Researcher: The target is a DJ-1/PfpI family protein from Lactobacillales.

Target sequence: MKTAVFLLLNEYADWEGAYLSSQLNQLTDWTVKTASIQKTIHSIGGFQTKVDYSINEIPLETELLVLIGGNSWHINSLEITNLIKNRLVAGKTVAAICGRVMSNIQTCLDSWKNKL

Starting nanobody sequence: QVQLQESGGGTVQPGGSLKLSCSAAPERNLIILAMGWFRQAPGQEREFVAGIDSVDGSTYYADSVKGRFTISRDNAMNAVYLQMNSVKAEDTAVYYCAAGLWVDDVGEEEDYDYWGQGTQVTVSS

The two are predicted to dock like this:
Amino acid sequence: MKTAVFLLLNEYADWEGAYLSSQLNQLTDWTVKTASIQKTIHSIGGFQTKVDYSINEIPLETELLVLIGGNSWHINSLEITNLIKNRLVAGKTVAAICGRVMSNIQTCLDSWKNKL
Amino acid sequence: QVQLQESGGGTVQPGGSLKLSCSAAPERNLIILAMGWFRQAPGQEREFVAGIDSVDGSTYYADSVKGRFTISRDNAMNAVYLQMNSVKAEDTAVYYCAAGLWVDDVGEEEDYDYWGQGTQVTVSS
């Protein structure tokens, strides 16, 4: 059983993860879970989502971490940056949907390089 | 697992000041997203005093302590402090430090996952 965890922040972009999550969760060897820093979040489309995991509780064996964009990625969170960094260092897969998400990841990586 | 240790409790005169400290010792690199102080007087329900969001540093206070108490933290969130100024007899209680793995509602007891054993604060003439 492979798990994909979708990282959703408050005001997440409903459309970005909708197709991938739907396709993966219908496969017999995959399950889809959600994670955030809040137990309950609202999408840009107004959907209330109760997430499965805190960012602390994402299982180590998670096959795929999917970053979903939205209006909250302007936050420069060390906690989210460390989550992403730890997965990349461990050789685990991280996927991102949305240009703003990728911009935030690059900014965090550049900051990390400056501290080495 | 997060182990929380309060210190700084004691007796203080009305109008005086006292500073409470709470040190957190998380097992592994567990990320604490919220820390707060609650208090319980004998025969009363435990009530929120102050809280801090670790992600953006926002602070929250119960109306009864606003303007008199200040919550703060160190840079690594290994410790959180409660500066108690202009204390009143009504502030007499056991003060508990709490830590949460979520940041939804810093003022709600149910959003905290780990609790200290408490430290007594007594305001007396």

Modeller: All structures and effects on binding discussed here are computed predictions, not measurements.

Researcher: The first step combines three replacements in the nanobody, numbered sequentially along its chain: Leu33 to Ala, Val55 to Thr and Leu101 to His. What do the original residues touch?

Modeller: On the target, Leu33 in CDR1 rests against Ile37 and Glu79, Val55 in CDR2 meets Ile37 and Ile75, and Leu101 in CDR3 grazes Ser54 and Asn56. The variant is expected to be a weaker binder, with no reliable placement on the target. Losing nonpolar surface around Ile37 may hurt, but no single replacement can be blamed.

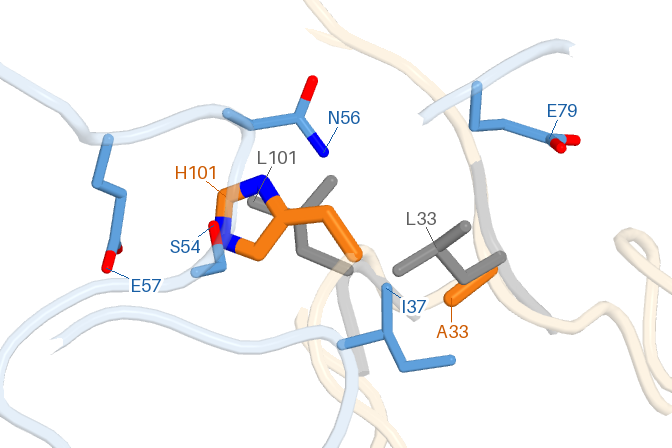
Leu101 to His and Leu33 to Ala, laid onto the earlier pose, with old side chains gray, new ones orange and target residues, including Ile37, Asn56 and Glu79, blue. In every panel, a dashed line is a polar contact in that particular model; the text goes by what most predictions agree on, which may be fewer bonds.

Researcher: What about Arg28 to Gly in CDR1?

Modeller: Arg28 has no lasting contact with the target. With glycine, the design is expected to be a stronger binder and becomes the baseline, the best so far. Gly28 makes no lasting contact either, so the interface doesn't explain the gain, though glycine may let the loop bend more easily.

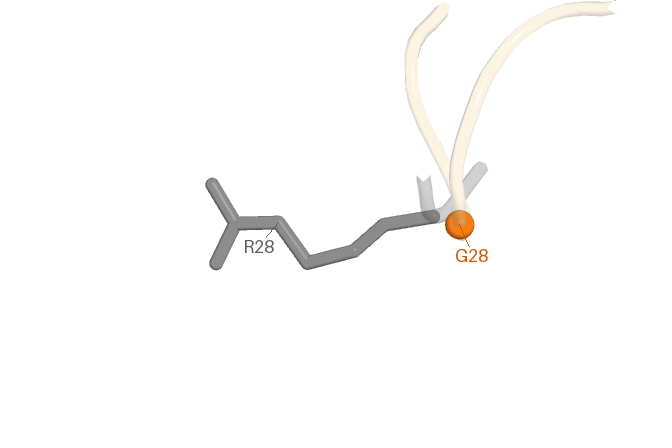
Arg28 to Gly, with no target residue near enough to draw.

Researcher: And its neighbour, Asn29 to Phe?

Modeller: Asn29 only brushes the target's Asn56 and Asn86. A weaker binder is expected, and its position on the target is uncertain. A large nonpolar ring may be a poor partner for those polar amides.

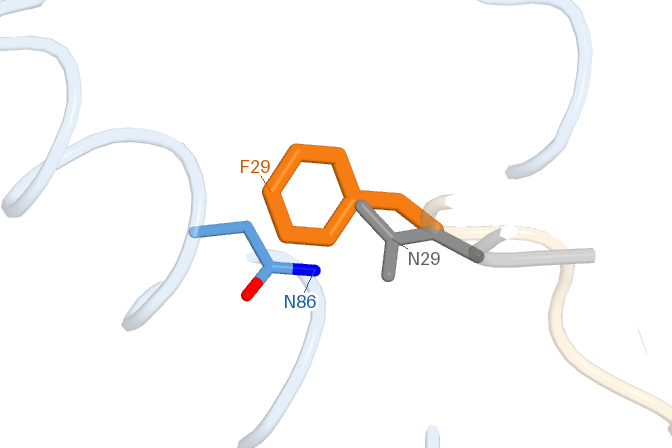
Asn29 to Phe, beside the target's Asn86.

Researcher: In CDR3, how does Trp102 to Met fare?

Modeller: Trp102 lies across the target's Ile37, Gln38, Lys39, Val51, Tyr53 and Ser54. This variant is expected to be a much weaker binder. No convincing complex emerges, perhaps because in this baseline a slim methionine cannot make up for the broad ring.

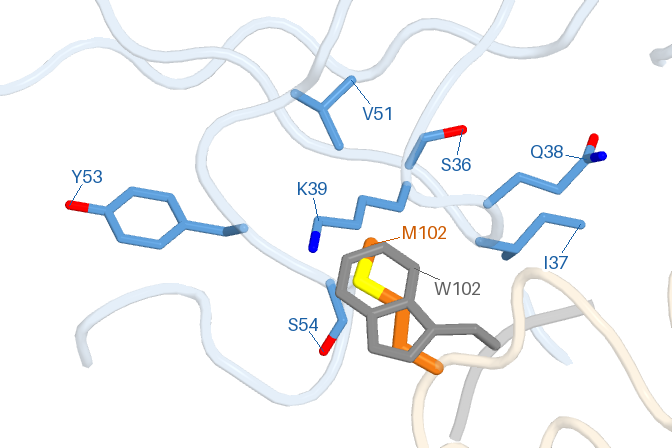
Trp102 to Met, with target residues including Ile37, Lys39 and Tyr53.

Researcher: What happens with Trp102 to Arg?

Modeller: The same ring and its contacts are at stake, and again a much weaker binder is expected, with no dependable pose. Arginine would bring a positive charge to a partly nonpolar patch beside the target's Lys39, which could add to the cost of losing the ring.

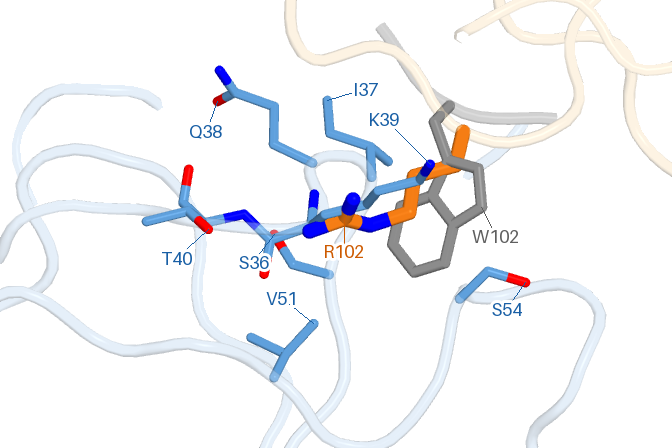
Trp102 to Arg, laid onto the earlier pose near the target's Ile37, Gln38 and Lys39.

Researcher: Back in CDR1, what does Leu33 to Tyr do?

Modeller: In the baseline, Leu33 sits against the target's Ile37, Ile55 and Glu79. The tyrosine version is expected to be a much weaker binder and finds no clear seat on the target. The space probably suits leucine better than a longer, rigid ring.

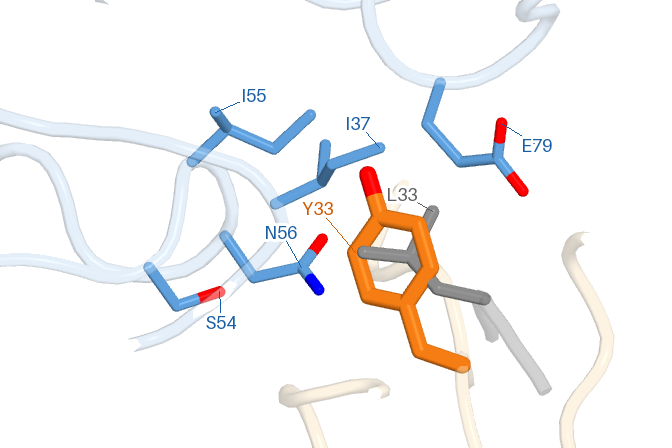
Leu33 to Tyr, among the target's Ile37, Ile55 and Glu79.

Researcher: How about the nanobody's Ser54 to Phe, in CDR2?

Modeller: That serine just reaches the target's Glu79. The result is expected to be a stronger binder, so Phe54 joins Gly28 in the baseline. The ring itself still only skims Glu79, but the nanobody's Ile31 now meets the target's Leu83, and its framework Arg73 forms a salt bridge with Glu79. The benefit may be indirect, through a shift in how the nanobody sits.

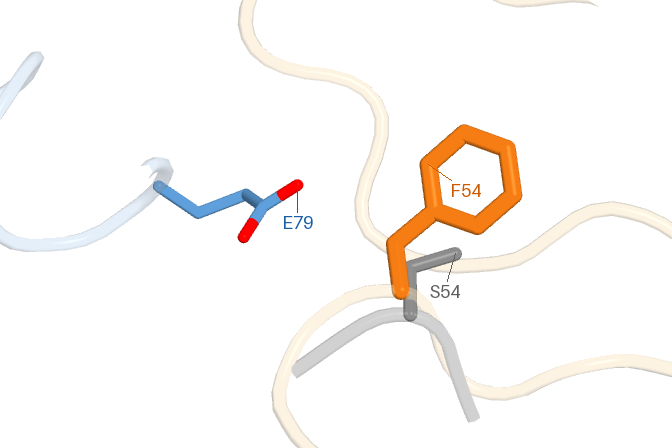
Ser54 to Phe, next to the target's Glu79.

Researcher: With Phe54 in place, what comes of Trp102 to Met?

Modeller: The tryptophan still covers the same patch, from the target's Ile37 to Ser54. Once more, the replacement is expected to give a much weaker binder, without a trustworthy pose. Phe54 apparently cannot compensate for the lost ring.

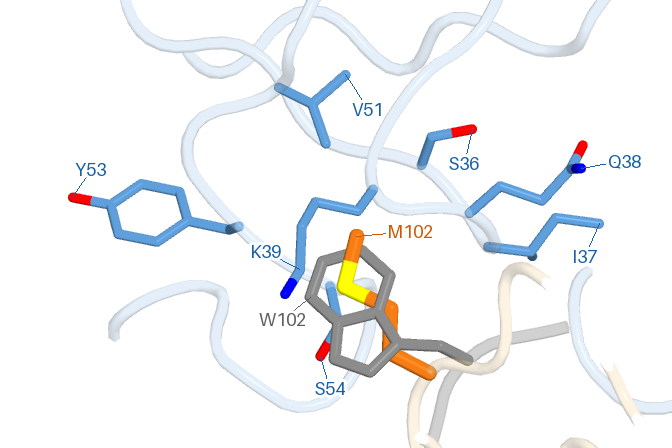
Trp102 to Met, near the target's Gln38, Val51 and Ser54.

Researcher: And Leu101 to Ile?

Modeller: Leu101 lightly touches the target's Ser54 and Asn56. A much weaker binder is expected, with no settled placement. Such light contacts don't explain a loss this large. Isoleucine branches closer to the backbone, which might disturb the shape of CDR3.

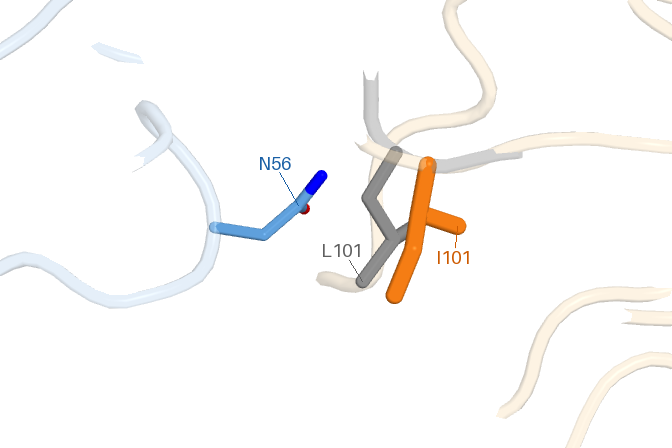
Leu101 to Ile, by the target's Asn56.

Researcher: What does Val55 to Phe change?

Modeller: Val55 now rests only on the target's Ile37. The variant is expected to be about as strong a binder as the baseline, which stays as it is. Phe55 keeps Ile37 and reaches the target's Ser72, Ile75, Ser77 and Ile80. In CDR3, Leu101 gains a backbone hydrogen bond to Asn56, and Trp102 bonds to the backbone of Gln38. However, Val103 loses its backbone hydrogen bond and packing with Ile37, and Asp104 comes away from Gln38. The gains and losses seem to cancel.

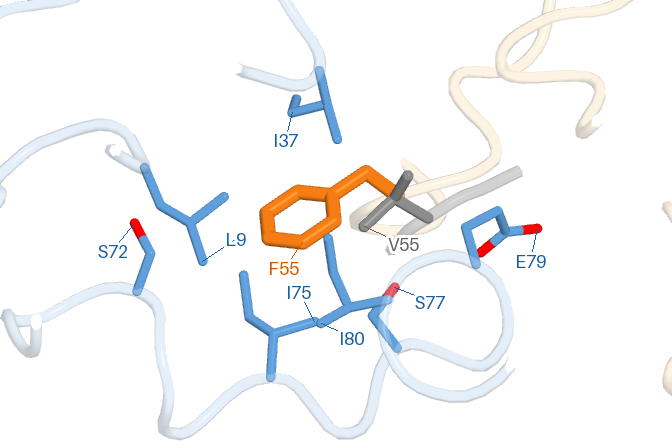
Val55 to Phe, with target residues including Ile37, Ile75 and Ile80.

Researcher: What about Asp104 to Thr in CDR3?

Modeller: Asp104 lies against the target's Gln38 and Lys39 and hydrogen bonds to the backbone of Lys39 and Thr40. Threonine is expected to make this a much weaker binder, and the pose becomes doubtful. A carboxylate is well suited to backbone NH groups and a nearby lysine, and a neutral hydroxyl probably cannot stand in for it.

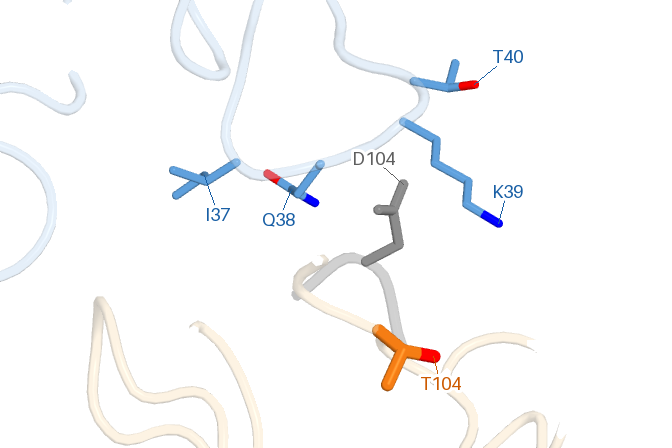
Asp104 to Thr, alongside the target's Gln38, Lys39 and Thr40.

Researcher: And Ile31 to Thr in CDR1?

Modeller: Ile31 nestles among the target's Ile55, Glu79, Asn82 and Leu83, while its backbone hydrogen bonds to Asn56. This design is expected to be a weaker binder. Thr31 keeps the hydrogen bond and the Glu79 contact but loses the rest, suggesting that it is too small and polar to fill the site.

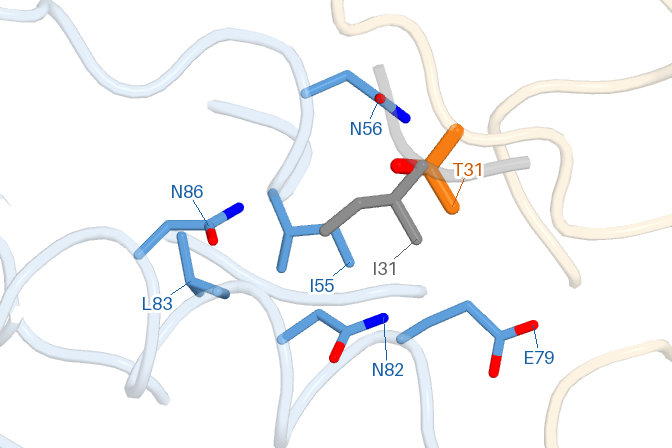
Ile31 to Thr, near the target's Ile55, Glu79 and Leu83.

Researcher: This step puts together Ala34 to Lys, Val55 to Phe and Trp102 to Met. How does it come out?

Modeller: Ala34 in CDR1 has no regular target contact, Val55 touches the target's Ile37, and Trp102 covers its broad patch. The combination is expected to be a stronger binder, and all three enter the baseline. Lys34 makes no stable contact, while Phe55 spreads over the target's Leu9, Ile37, Ser72, Ile75, Ser77 and Ile80. Met102 keeps Ile37, Gln38, Lys39 and Ser54 but gives up Val51 and Tyr53. Val103 gains contact with Gln38, and Asp104 loses its bond to Thr40.

Alone, Met102 was predicted to be very costly and Phe55 neutral, so context matters. Perhaps a slimmer residue at 102 lets CDR2 and CDR3 settle together, but Lys34 never appears separately, so the credit cannot be divided.

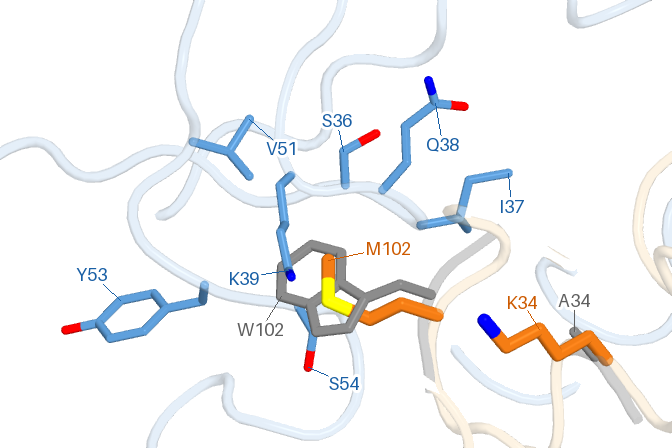
Trp102 to Met and Ala34 to Lys, with target residues including Ile37, Gln38 and Lys39.

Researcher: What about Asp111 to Glu in CDR3?

Modeller: Asp111 forms a salt bridge with the target's Lys39. A stronger binder is expected, and Glu111 is carried forward. The salt bridge remains, and the longer side chain may reach the lysine with less strain.

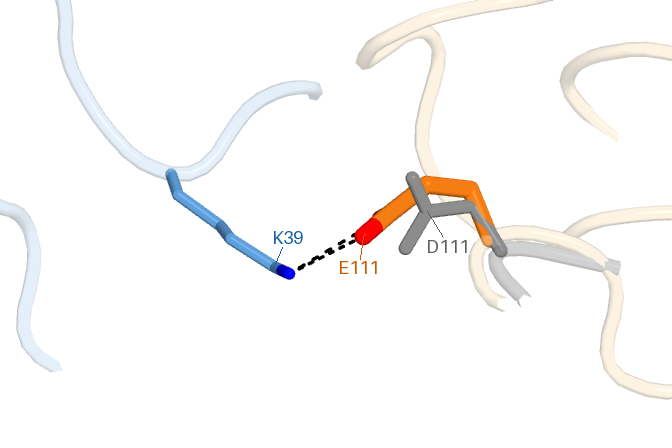
Asp111 to Glu, facing the target's Lys39.

Researcher: And Glu111 to Asn?

Modeller: That removes the acid paired with the target's Lys39. The variant is expected to be a much weaker binder. Asn111 hardly reaches the lysine and forms no salt bridge. Since aspartate, of similar size, does form one, the missing charge is the likely cause.

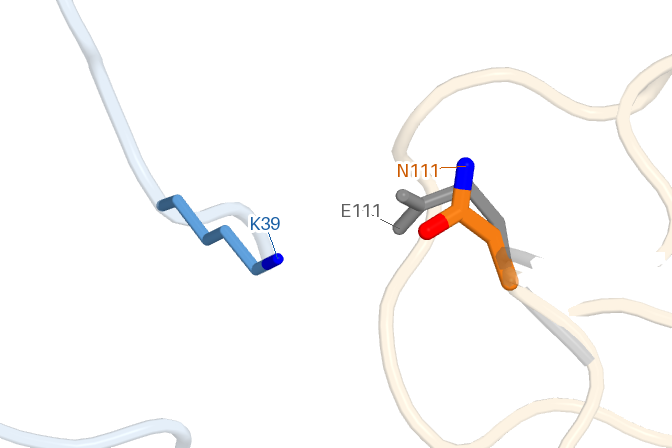
Glu111 to Asn, with the target's Lys39.

Researcher: How does Ile31 to Trp fare?

Modeller: Ile31 still sits among the target's Ile55, Glu79, Asn82 and Leu83, with its backbone bonded to Asn56. With tryptophan, a much weaker binder is expected, and no credible pose is found. The ring is probably too bulky. Together with the threonine result, this points to a site for a medium-sized nonpolar residue.

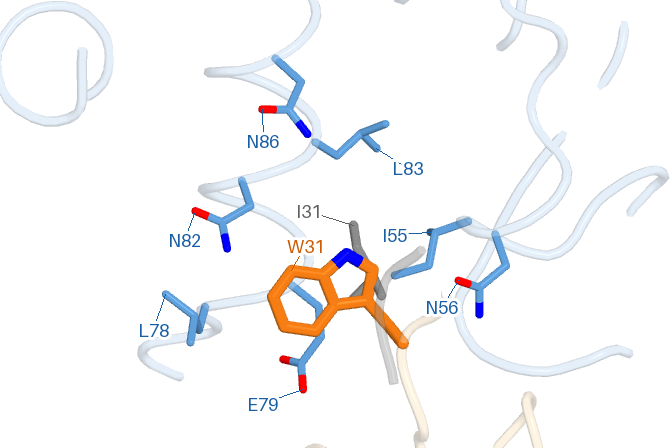
Ile31 to Trp, amid the target's Ile55, Asn82 and Leu83.

Researcher: Which design is best overall?

Modeller: The one carrying Gly28, Lys34, Phe54, Phe55, Met102 and Glu111. It is expected to be a much stronger binder than the starting nanobody, and its interface is predicted with confidence.

Final sequence: QVQLQESGGGTVQPGGSLKLSCSAAPEGNLIILKMGWFRQAPGQEREFVAGIDFFDGSTYYADSVKGRFTISRDNAMNAVYLQMNSVKAEDTAVYYCAAGLMVDDVGEEEEYDYWGQGTQVTVSS

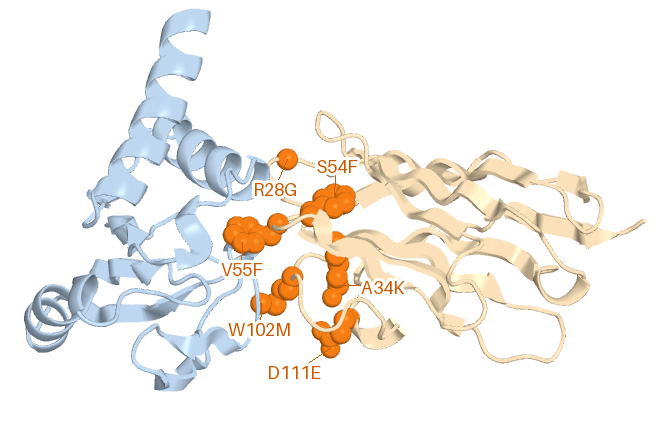
The whole final complex, with the target pale blue, the nanobody pale orange and side chains that differ from the start as orange spheres.

Researcher: So what does this target want from a binder?

Modeller: The predictions favor nonpolar cover around the target's Ile37 and Ile55, with acids facing its Lys39. In CDR1, that means medium-sized aliphatic side chains, Ile31 and Leu33. In CDR2, Phe54 is favored, alongside a salt bridge from framework Arg73 to the target's Glu79, and Phe55 covers the patch around the target's Ile75 and Ile80. In CDR3, Val103 pairs with the backbone of the target's Ile37, while Asp104 and Glu111 hold Lys39. Position 102 favors tryptophan, with methionine succeeding only in the company of Lys34 and Phe55. Away from the contacts, glycine is preferred to arginine at 28.

The predictions argue against large rings at 29, 31 or 33, a small polar residue at 31, isoleucine at 101, arginine at 102, and removing the negative charge at 104 or 111.